A binder for this site on 2-C-methyl-D-erythritol 4-phosphate cytidylyltransferase has to satisfy two kinds of chemistry at once. The mostly helical surface offers tryptophan, valine and tyrosine side chains that can be shielded from water, but among them lie glutamates, aspartates and arginines, whose charges are costly to bury without a partner.

The target sequence is: MTGRLVVLSGLPCVGKTSVAEAIAARTGSVHLSIDAVEEAILACGLPSGWRVGVAAYEATRAMAEQNLRLGLDVVVDAVNDSEEARQTWRTAAARTGAHLDFVHLVISDVQEHERRIGKRDRGLSHVGEPTWSDVLRRRTDYAAWSDEVLEFDTSEQSVDVVAAEIAERFASS

The starting design is a helical minibinder of 81 residues: SREEARRRAEALIRSTAAVLAEVIRALREGAPRERLEVLMSRNYHSAMHLLMFLVKSRNPKAERLAREHVEAEAALERALA

This is the structural model for those sequences.
């Protein structure tokens, strides 16, 4: 018996972590955050860079697989802006037999997105904050989804509403 | 499917090769600092995508591109220093 894997995806500051926390609170799912894993790795004194970013994805995949094999549901939050990033979770699901659901959170209101980026403080000491210019470029470069994906606009729906709808999908299957 | 995997690998190689070519050209032509900063960010993500792919598969072209992206990163760092 294996759990379900829900992958919350989207650009920085679209509400991924807040929604993931709300899902975990409602369902008892194990919440795994790429930024939290990356922060822990950097705290060990490893140099920041794209290698540590990949390590965070791979470490998270390993932990997700462990929990899924025990029958625990897992919610991962990560940017997932490339097919290669998304393959991480497809691999975890394939190795465990877990059901995989991708969720894409967006903010259609560009000015609100800019405001959120400008106010961001995750309380992390080692993971850097993105600039608005980087985020604008990534809005353009975000890869189209080849998987079936549930999409929610957090400028139109609250965190609690989005989390409740996603949690119902855990219950119904 | 095997065909989807092949198509994705070819797209990755094509897109990451394009980034590398753009970086090399910009350095050769003495592009302004602002442009080189954008390319540093693009090279960073391109390298990340290559490594994500390579932890799951073996591909000689992707391996070569990954090494070249490391060299491009160093060259961009020197130009921006």
């Amino acid at each position: 018996m294996t759990g379900r894997l829900v992958v919350l995806s989207g650009l920085p500051c679209v509400g991924k972590t807040s929604v993931a926390e709300a899902i975990a609170a409602r369902t008892g799912s194990v919440h795994l955050s790429i930024d939290a894993v990356e922060e822990a790795i950097l705290a060990c004194g490893l140099p920041s860079g794209w290698r540590v970013g990949v390590a965070a994805y791979e470490a998270t995949r390993a932990m997700a697989e462990q929990n899924l094999r025990l029958g625990l549901d897992v919610v991962v939050d990560a940017v997932n802006d490339s097919e290669e990033a998304r393959q991480t979770w497809r691999t975890a699901a394939a190795r465990t037999g877990a059901h995989l659901d991708f969720v894409h959170l967006v903010i259609s209101d560009v000015q609100e997105h800019e405001r959120r980026i400008g106010k961001r403080d995750r309380g992390l000491s080692h993971v850097g904050e993105p600039t608005w210019s980087d985020v604008l470029r990534r809005r353009t470069d975000y890869a189209a989804w080849s998987d079936e994906v549930l999409e929610f606009d957090t400028s139109e729906q609250s965190v609690d509403v989005v989390a409740a709808e996603i949690a119902e999908r855990f219950a119904s299957s | 499917s095997r065909e989807e995997a092949r198509r994705r690998a070819e797209a990755l190689i094509r897109s990451t090769a394009a980034v590398l070519a753009e970086v090399i050209r910009a350095l050769r032509e003495g592009a302004p600092r602002e442009r080189l900063e954008v390319l540093m960010s693009r090279n960073y993500h391109s390298a990340m995508h290559l490594l994500m792919f390579l932890v799951k598969s073996r591909n000689p072209k992707a391996e070569r591109l990954a090494r070249e992206h490391v060299e491009a990163e160093a060259a961009l760092e020197r130009a921006l220093a």

Nothing here has been assayed: the structures and every effect on binding are a model's predictions. Each variant is made from, and compared with, the best design so far, called the parent sequence. Mutations always refer to the binder.

With R8D/Y44F, predicted affinity decreases sharply, and the variant has no reliable modelled position on the target. In the parent sequence, Arg8 on helix 1 forms a salt bridge with target Glu83 and a hydrogen bond to target Ser146. Aspartate is shorter and could repel that glutamate. On helix 2, phenylalanine lacks the hydroxyl that binder Tyr44 can offer to the backbone of target Gly49 and Trp50. The effects of the two mutations cannot be separated here.

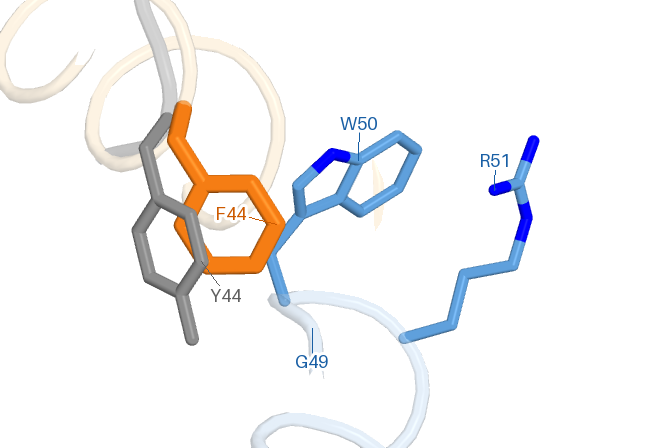
Y44F laid onto the parent's pose, with the old side chain in gray, the new one in orange, and target Gly49, Trp50 and Arg51 in blue. Here and below, any dashes link polar atoms that lie close in one sampled model; some don't hold up in repeat predictions, and the text doesn't count them.

H49R/A66Y brings a large increase in predicted affinity. On binder helix 2, His49 rests against target Ser82 and Glu84; arginine keeps that packing and adds a salt bridge to the glutamate. On helix 3, Ala66 has no lasting contact, whereas tyrosine packs against target Trp50 and hydrogen-bonds to both it and target Arg51. Elsewhere, binder Ser41 engages target Arg137, while target Trp50 gains packing from binder Glu73 and loses it from binder Leu51. Better charge pairing and better coverage of the tryptophan may both contribute. This variant becomes the parent sequence.

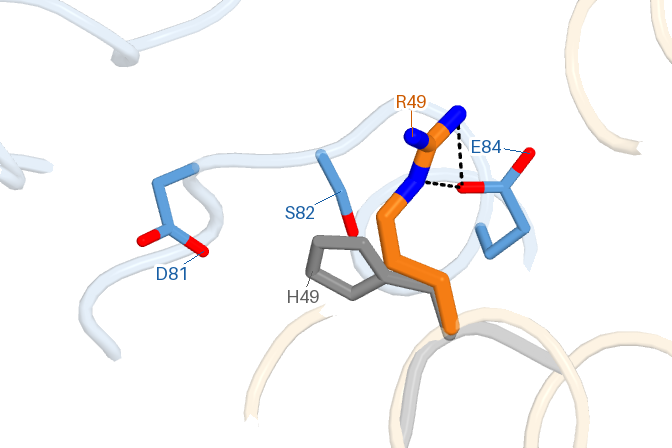
H49R beside target Asp81, Ser82 and Glu84.

Predicted affinity decreases steeply with R8E, and no convincing complex emerges. Binder Arg8 sits near target Arg90, so reversing its charge might look attractive. But it also pairs with target Glu83 and bonds to target Ser146, and this single mutation suggests that those interactions outweigh the nearby repulsion.

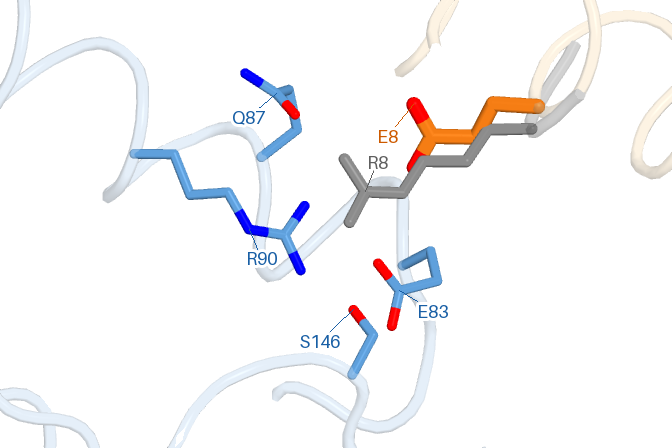
R8E laid onto the parent's pose, among target Glu83, Gln87, Arg90 and Ser146.

A47K causes a large decrease in predicted affinity and leaves the binding mode uncertain. Ala47, on binder helix 2, lies directly against target Trp50. A space that suits a methyl group probably has trouble accepting lysine, which needs room for its long chain and water or a partner for its charge.

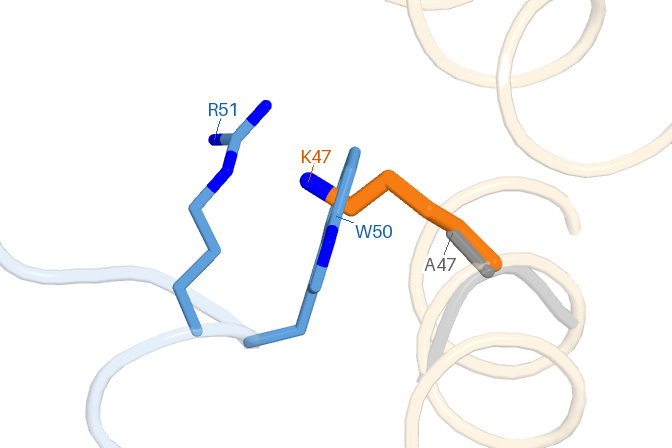
A47K superimposed on the parent's pose, next to target Trp50 and Arg51.

For L12H, predicted affinity decreases. Leu12 on binder helix 1 leans on target Glu84, and histidine retains that contact while adding a hydrogen bond. However, binder Arg8, one helical turn away, loses its salt bridge to target Glu83. The new bond appears to be a poor trade, a reminder to check a mutation's neighbors too.

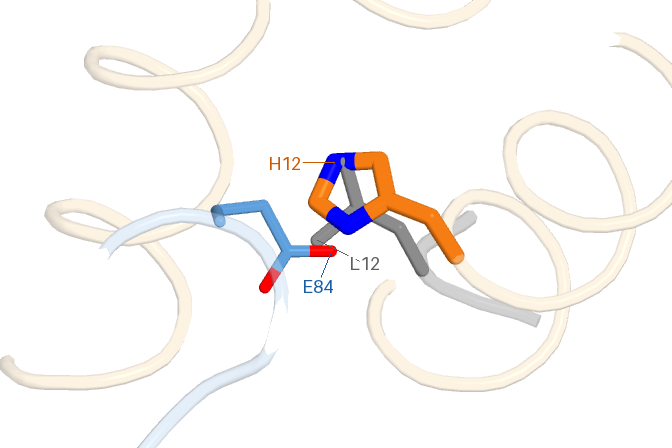
L12H alongside target Glu84.

The L12F/Y66L variant also shows a decrease in predicted affinity. Both new side chains preserve packing, binder Phe12 against target Glu84 and binder Leu66 against target Trp50. The losses are polar: leucine cannot reproduce tyrosine's hydrogen bonds to target Trp50 and Arg51, and binder Arg8 lets go of target Glu83 and Ser146. New contacts from binder Leu51 and Glu73 to the tryptophan apparently fail to compensate, though either mutation could be responsible.

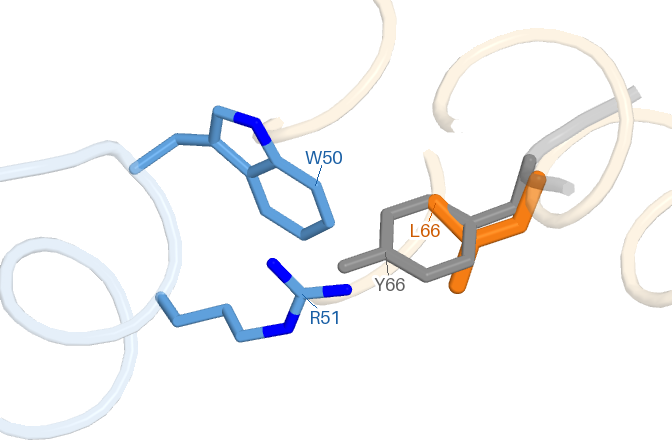
Y66L with target Trp50 and Arg51.

Combining M48W/Y66V decreases predicted affinity substantially. Met48 on binder helix 2 fits against target Trp50, Gly53, Val54 and Tyr57. The bulkier tryptophan gives up the glycine and extends to target Glu84 and Ala85, while binder Val66 only grazes target Trp50 and makes none of tyrosine's hydrogen bonds. Binder Arg8, Leu12 and Ser41 lose contacts as well, suggesting that the pair disturbs how the whole binder sits.

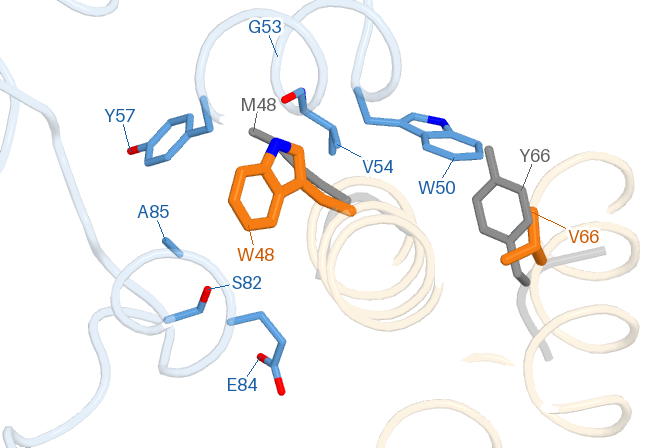
M48W/Y66V amid target residues including Trp50, Gly53, Val54, Tyr57 and Glu84.

With R8K/H45S/A47V/M48Q, the decrease in predicted affinity is large, and the binder cannot be placed with confidence. Lysine keeps the charge of binder Arg8 but lacks its broad hydrogen-bonding head. Valine adds bulk next to target Trp50, and glutamine brings a polar amide to the nonpolar patch that binder Met48 covers. Binder His45 merely brushes target Asp81 in the parent sequence. Several of these changes could plausibly hurt, and none is isolated.

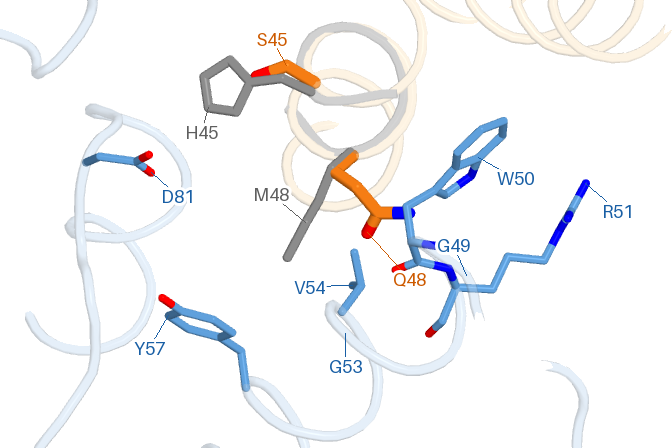
M48Q and H45S laid onto the parent's pose, with target residues including Trp50, Val54, Tyr57 and Asp81.

R49P/Y66F decreases predicted affinity. Binder Pro49 still touches target Ser82 and Glu84 but forms no salt bridge, and binder Phe66 still meets target Trp50 but forms no hydrogen bonds. Proline can also distort a helix, and contacts do shift along helix 2, where binder Met48 loses target Tyr57. The result suggests that packing alone at these two positions is worth less than packing with polar interactions, although helix strain could contribute.

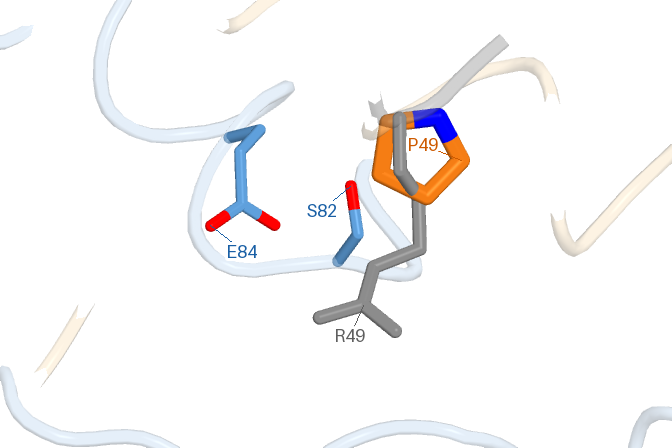
R49P next to target Ser82 and Glu84.

Predicted affinity decreases greatly for Y44V/E73F, which yields no dependable bound structure. In the parent sequence, binder Tyr44 and Glu73 both contact target Trp50, from helices 2 and 3. Valine is short, branched and a modest helix former, while phenylalanine replaces a flexible acid with a rigid ring. Either might spoil the fit around the tryptophan.

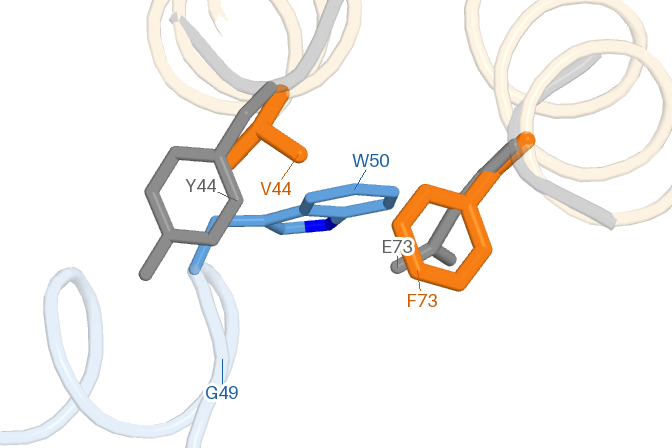
Y44V/E73F overlaid on the parent's pose, near target Gly49 and Trp50.

Y44F/R49V/Y66H/V70L produces a steep decrease in predicted affinity, again without a trustworthy complex. The binder gives up the hydroxyl of Tyr44, the charge that pairs with target Glu84, and the tyrosine that bonds to target Trp50 and Arg51. It also gains bulk at Val70, which scarcely reaches the target in the parent sequence. The loss cannot be assigned to any one mutation.

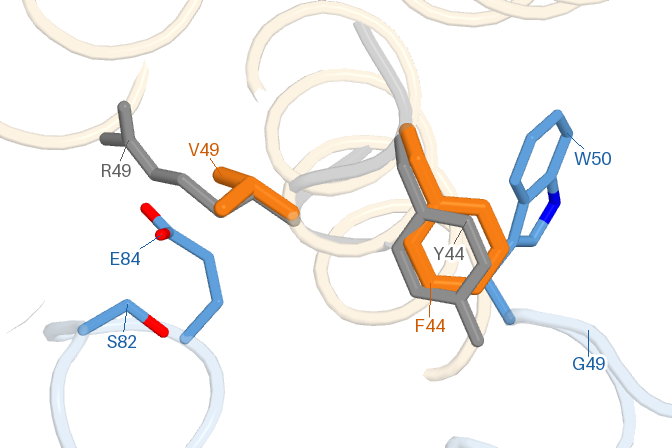
Y44F and R49V laid onto the parent's pose, with target Gly49, Trp50, Ser82 and Glu84.

When the mutations are V55E/K56F, predicted affinity decreases sharply and the binder's placement becomes unclear. Both positions on helix 2 face target Glu58: binder Val55 packs against it, and binder Lys56 forms a salt bridge with it while touching target Gln87. Adding an acid and removing a base probably turns local attraction into repulsion.

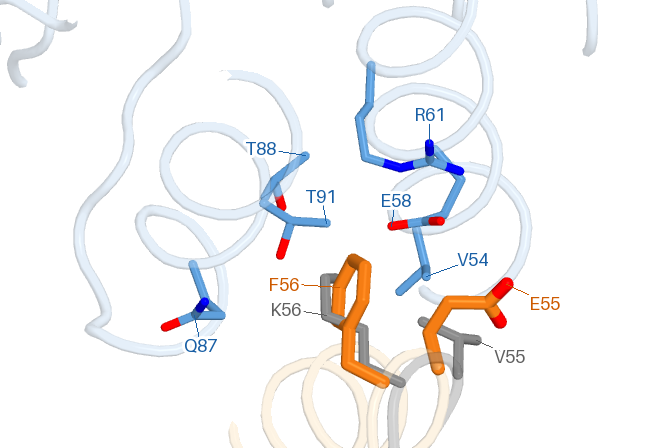
V55E/K56F superimposed on the parent's pose, with target residues including Glu58, Arg61 and Gln87.

With H69F, predicted affinity increases. Neither histidine nor phenylalanine at this helix 3 position makes a persistent target contact, so the contacts do not explain the gain. An effect on the binder's own packing is possible, but only a guess. H69F is carried forward into the parent sequence.

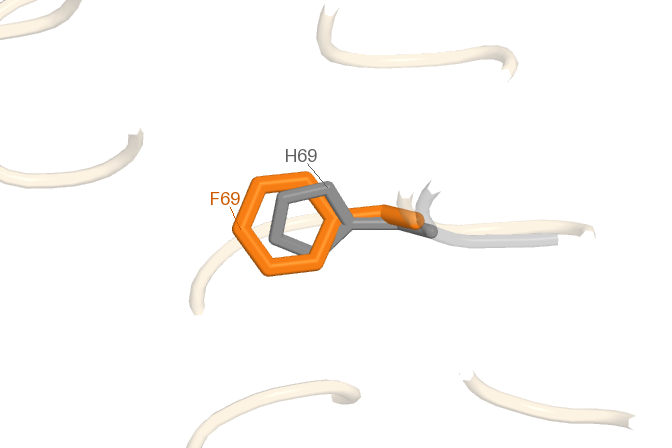
H69F, with no target residue close enough to be drawn.

For S41Y/A47Y/M52I/E73V, predicted affinity decreases by a wide margin, and the complex is too uncertain to read. Tyrosine at binder position 47 may crowd target Trp50, consistent with the lysine and valine variants. But isoleucine also replaces binder Met52, which spans target Val54, Tyr57, Glu84 and Ala85, and the other mutations alter side chains facing target Arg137 and Trp50. Crowding is therefore only one candidate.

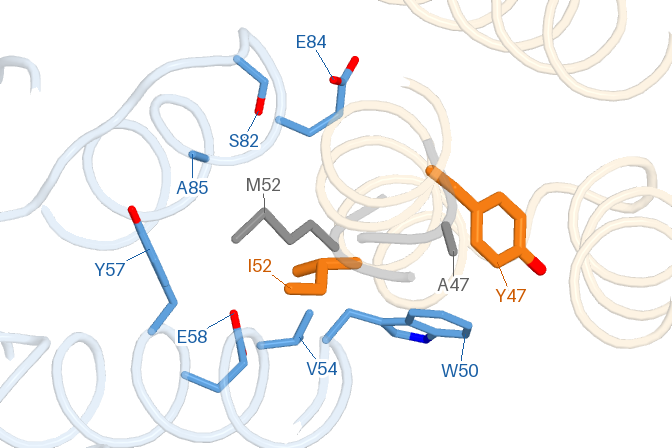
M52I and A47Y laid onto the parent's pose, with target residues including Trp50, Val54, Tyr57 and Ala85.

Y44E leaves predicted affinity essentially unchanged. Glutamate still lies against target Trp50, but it gives up the tyrosine's packing with target Gly49 and its hydrogen bonds to the target backbone. Those bonds seem dispensable in this background, which cautions against blaming them for the earlier losses in variants carrying Y44F or Y44V. The parent sequence stays as it is.

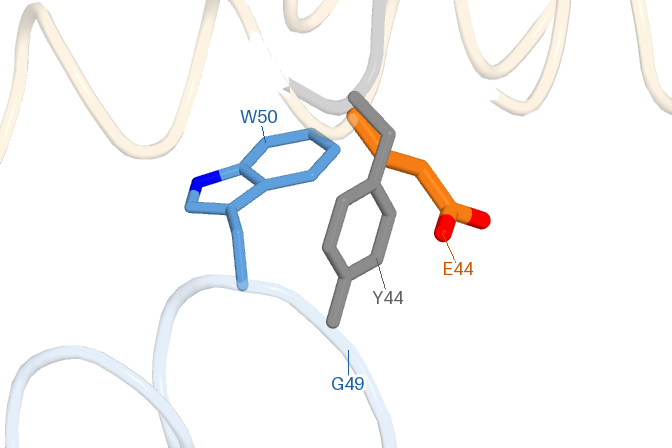
Y44E beside target Gly49 and Trp50.

A17S/S41W/Y44E/E73H increases predicted affinity. On helix 2, binder Ser41 touches target Arg137, while tryptophan covers both that residue and target Arg138. A broad aromatic ring suits arginine's flat, positively charged end, making this a plausible source of the gain, though it is not tested alone. Binder Glu44 and His73 maintain packing with target Trp50, and position 17 on helix 1 has no stable target contact before or after. All four mutations join the parent sequence.

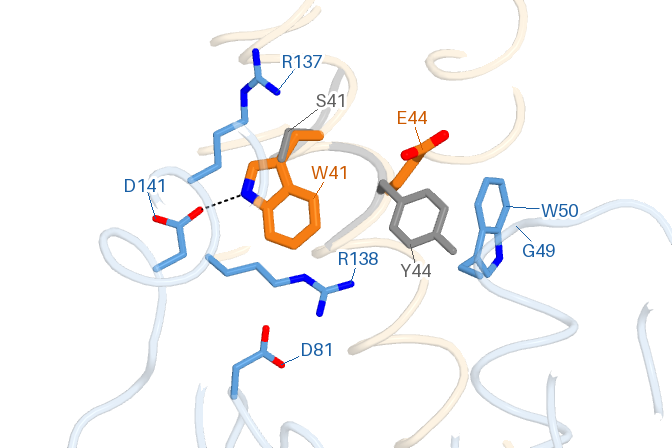
S41W and Y44E with target residues including Trp50, Arg137, Arg138 and Asp141.

Predicted affinity holds about steady with M48F. Like methionine, phenylalanine contacts target Trp50, Gly53 and Tyr57. It also reaches target Val54, while binder Met52 loses touch with target Ala85. The patch appears to accept either hydrophobic side chain, and the parent sequence keeps Met48.

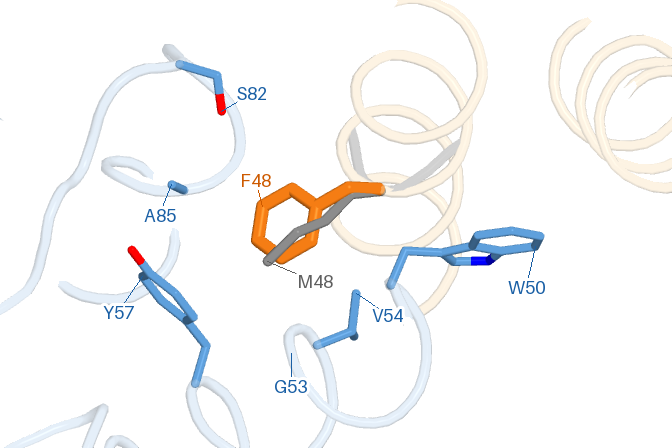
M48F among target residues including Trp50, Gly53, Val54 and Tyr57.

M52W decreases predicted affinity. Tryptophan meets the same target residues as methionine, namely Val54, Tyr57, Glu84 and Ala85, while neighboring binder Met48 exchanges target Tyr57 for Val54. The rigid ring may fit less comfortably than a flexible chain, though the contacts say little about why. The mutation is not kept.

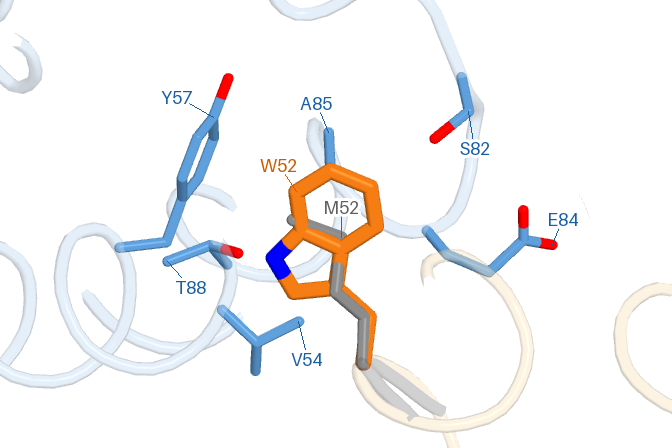
M52W among target residues including Val54, Tyr57, Glu84 and Ala85.

The best design overall carries A17S/S41W/Y44E/H49R/A66Y/H69F/E73H. It has a confidently modelled interface and a large increase in predicted affinity over the start.

Its sequence is: SREEARRRAEALIRSTSAVLAEVIRALREGAPRERLEVLMWRNEHSAMRLLMFLVKSRNPKAERLYREFVEAHAALERALA

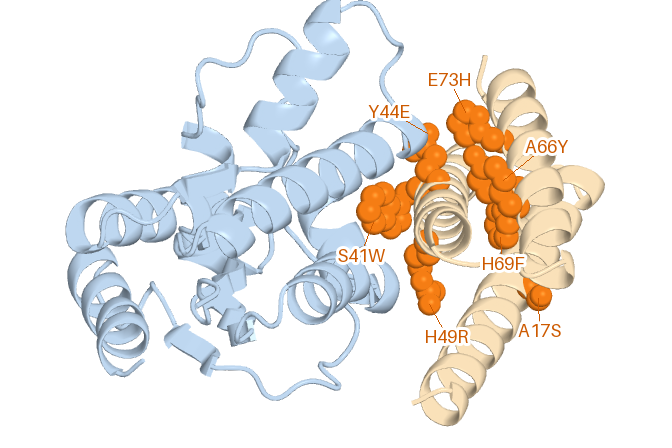
The whole final complex, with the target in pale blue, the binder in pale orange, and side chains that differ from the start as orange spheres.

Against this target, the predictions favor a nonpolar center on binder helix 2, covering target Trp50, Val54 and Tyr57. That means a small alanine at 47, methionine or phenylalanine at 48, and methionine at 52, alongside the unvaried Leu51. Around this center they favor aromatic side chains: binder Tyr66 to pack and hydrogen-bond at target Trp50, and binder Trp41 against target Arg137 and Arg138, though each arrives with other mutations. Binder Phe69 helps without a steady contact, and position 44 accepts tyrosine or glutamate.

The predictions also favor positive partners for the target's glutamates, with binder Arg8, Arg49 and Lys56 meeting target Glu83, Glu84 and Glu58, respectively. They argue against an acid at binder position 8, a large side chain at 47, tryptophan at 52, and replacements for Leu12 that cost Arg8 its salt bridge. On the less direct evidence of combined mutations, they also disfavor making positions 55 and 56 more negative, or giving up the polar interactions at 49 and 66 for packing alone.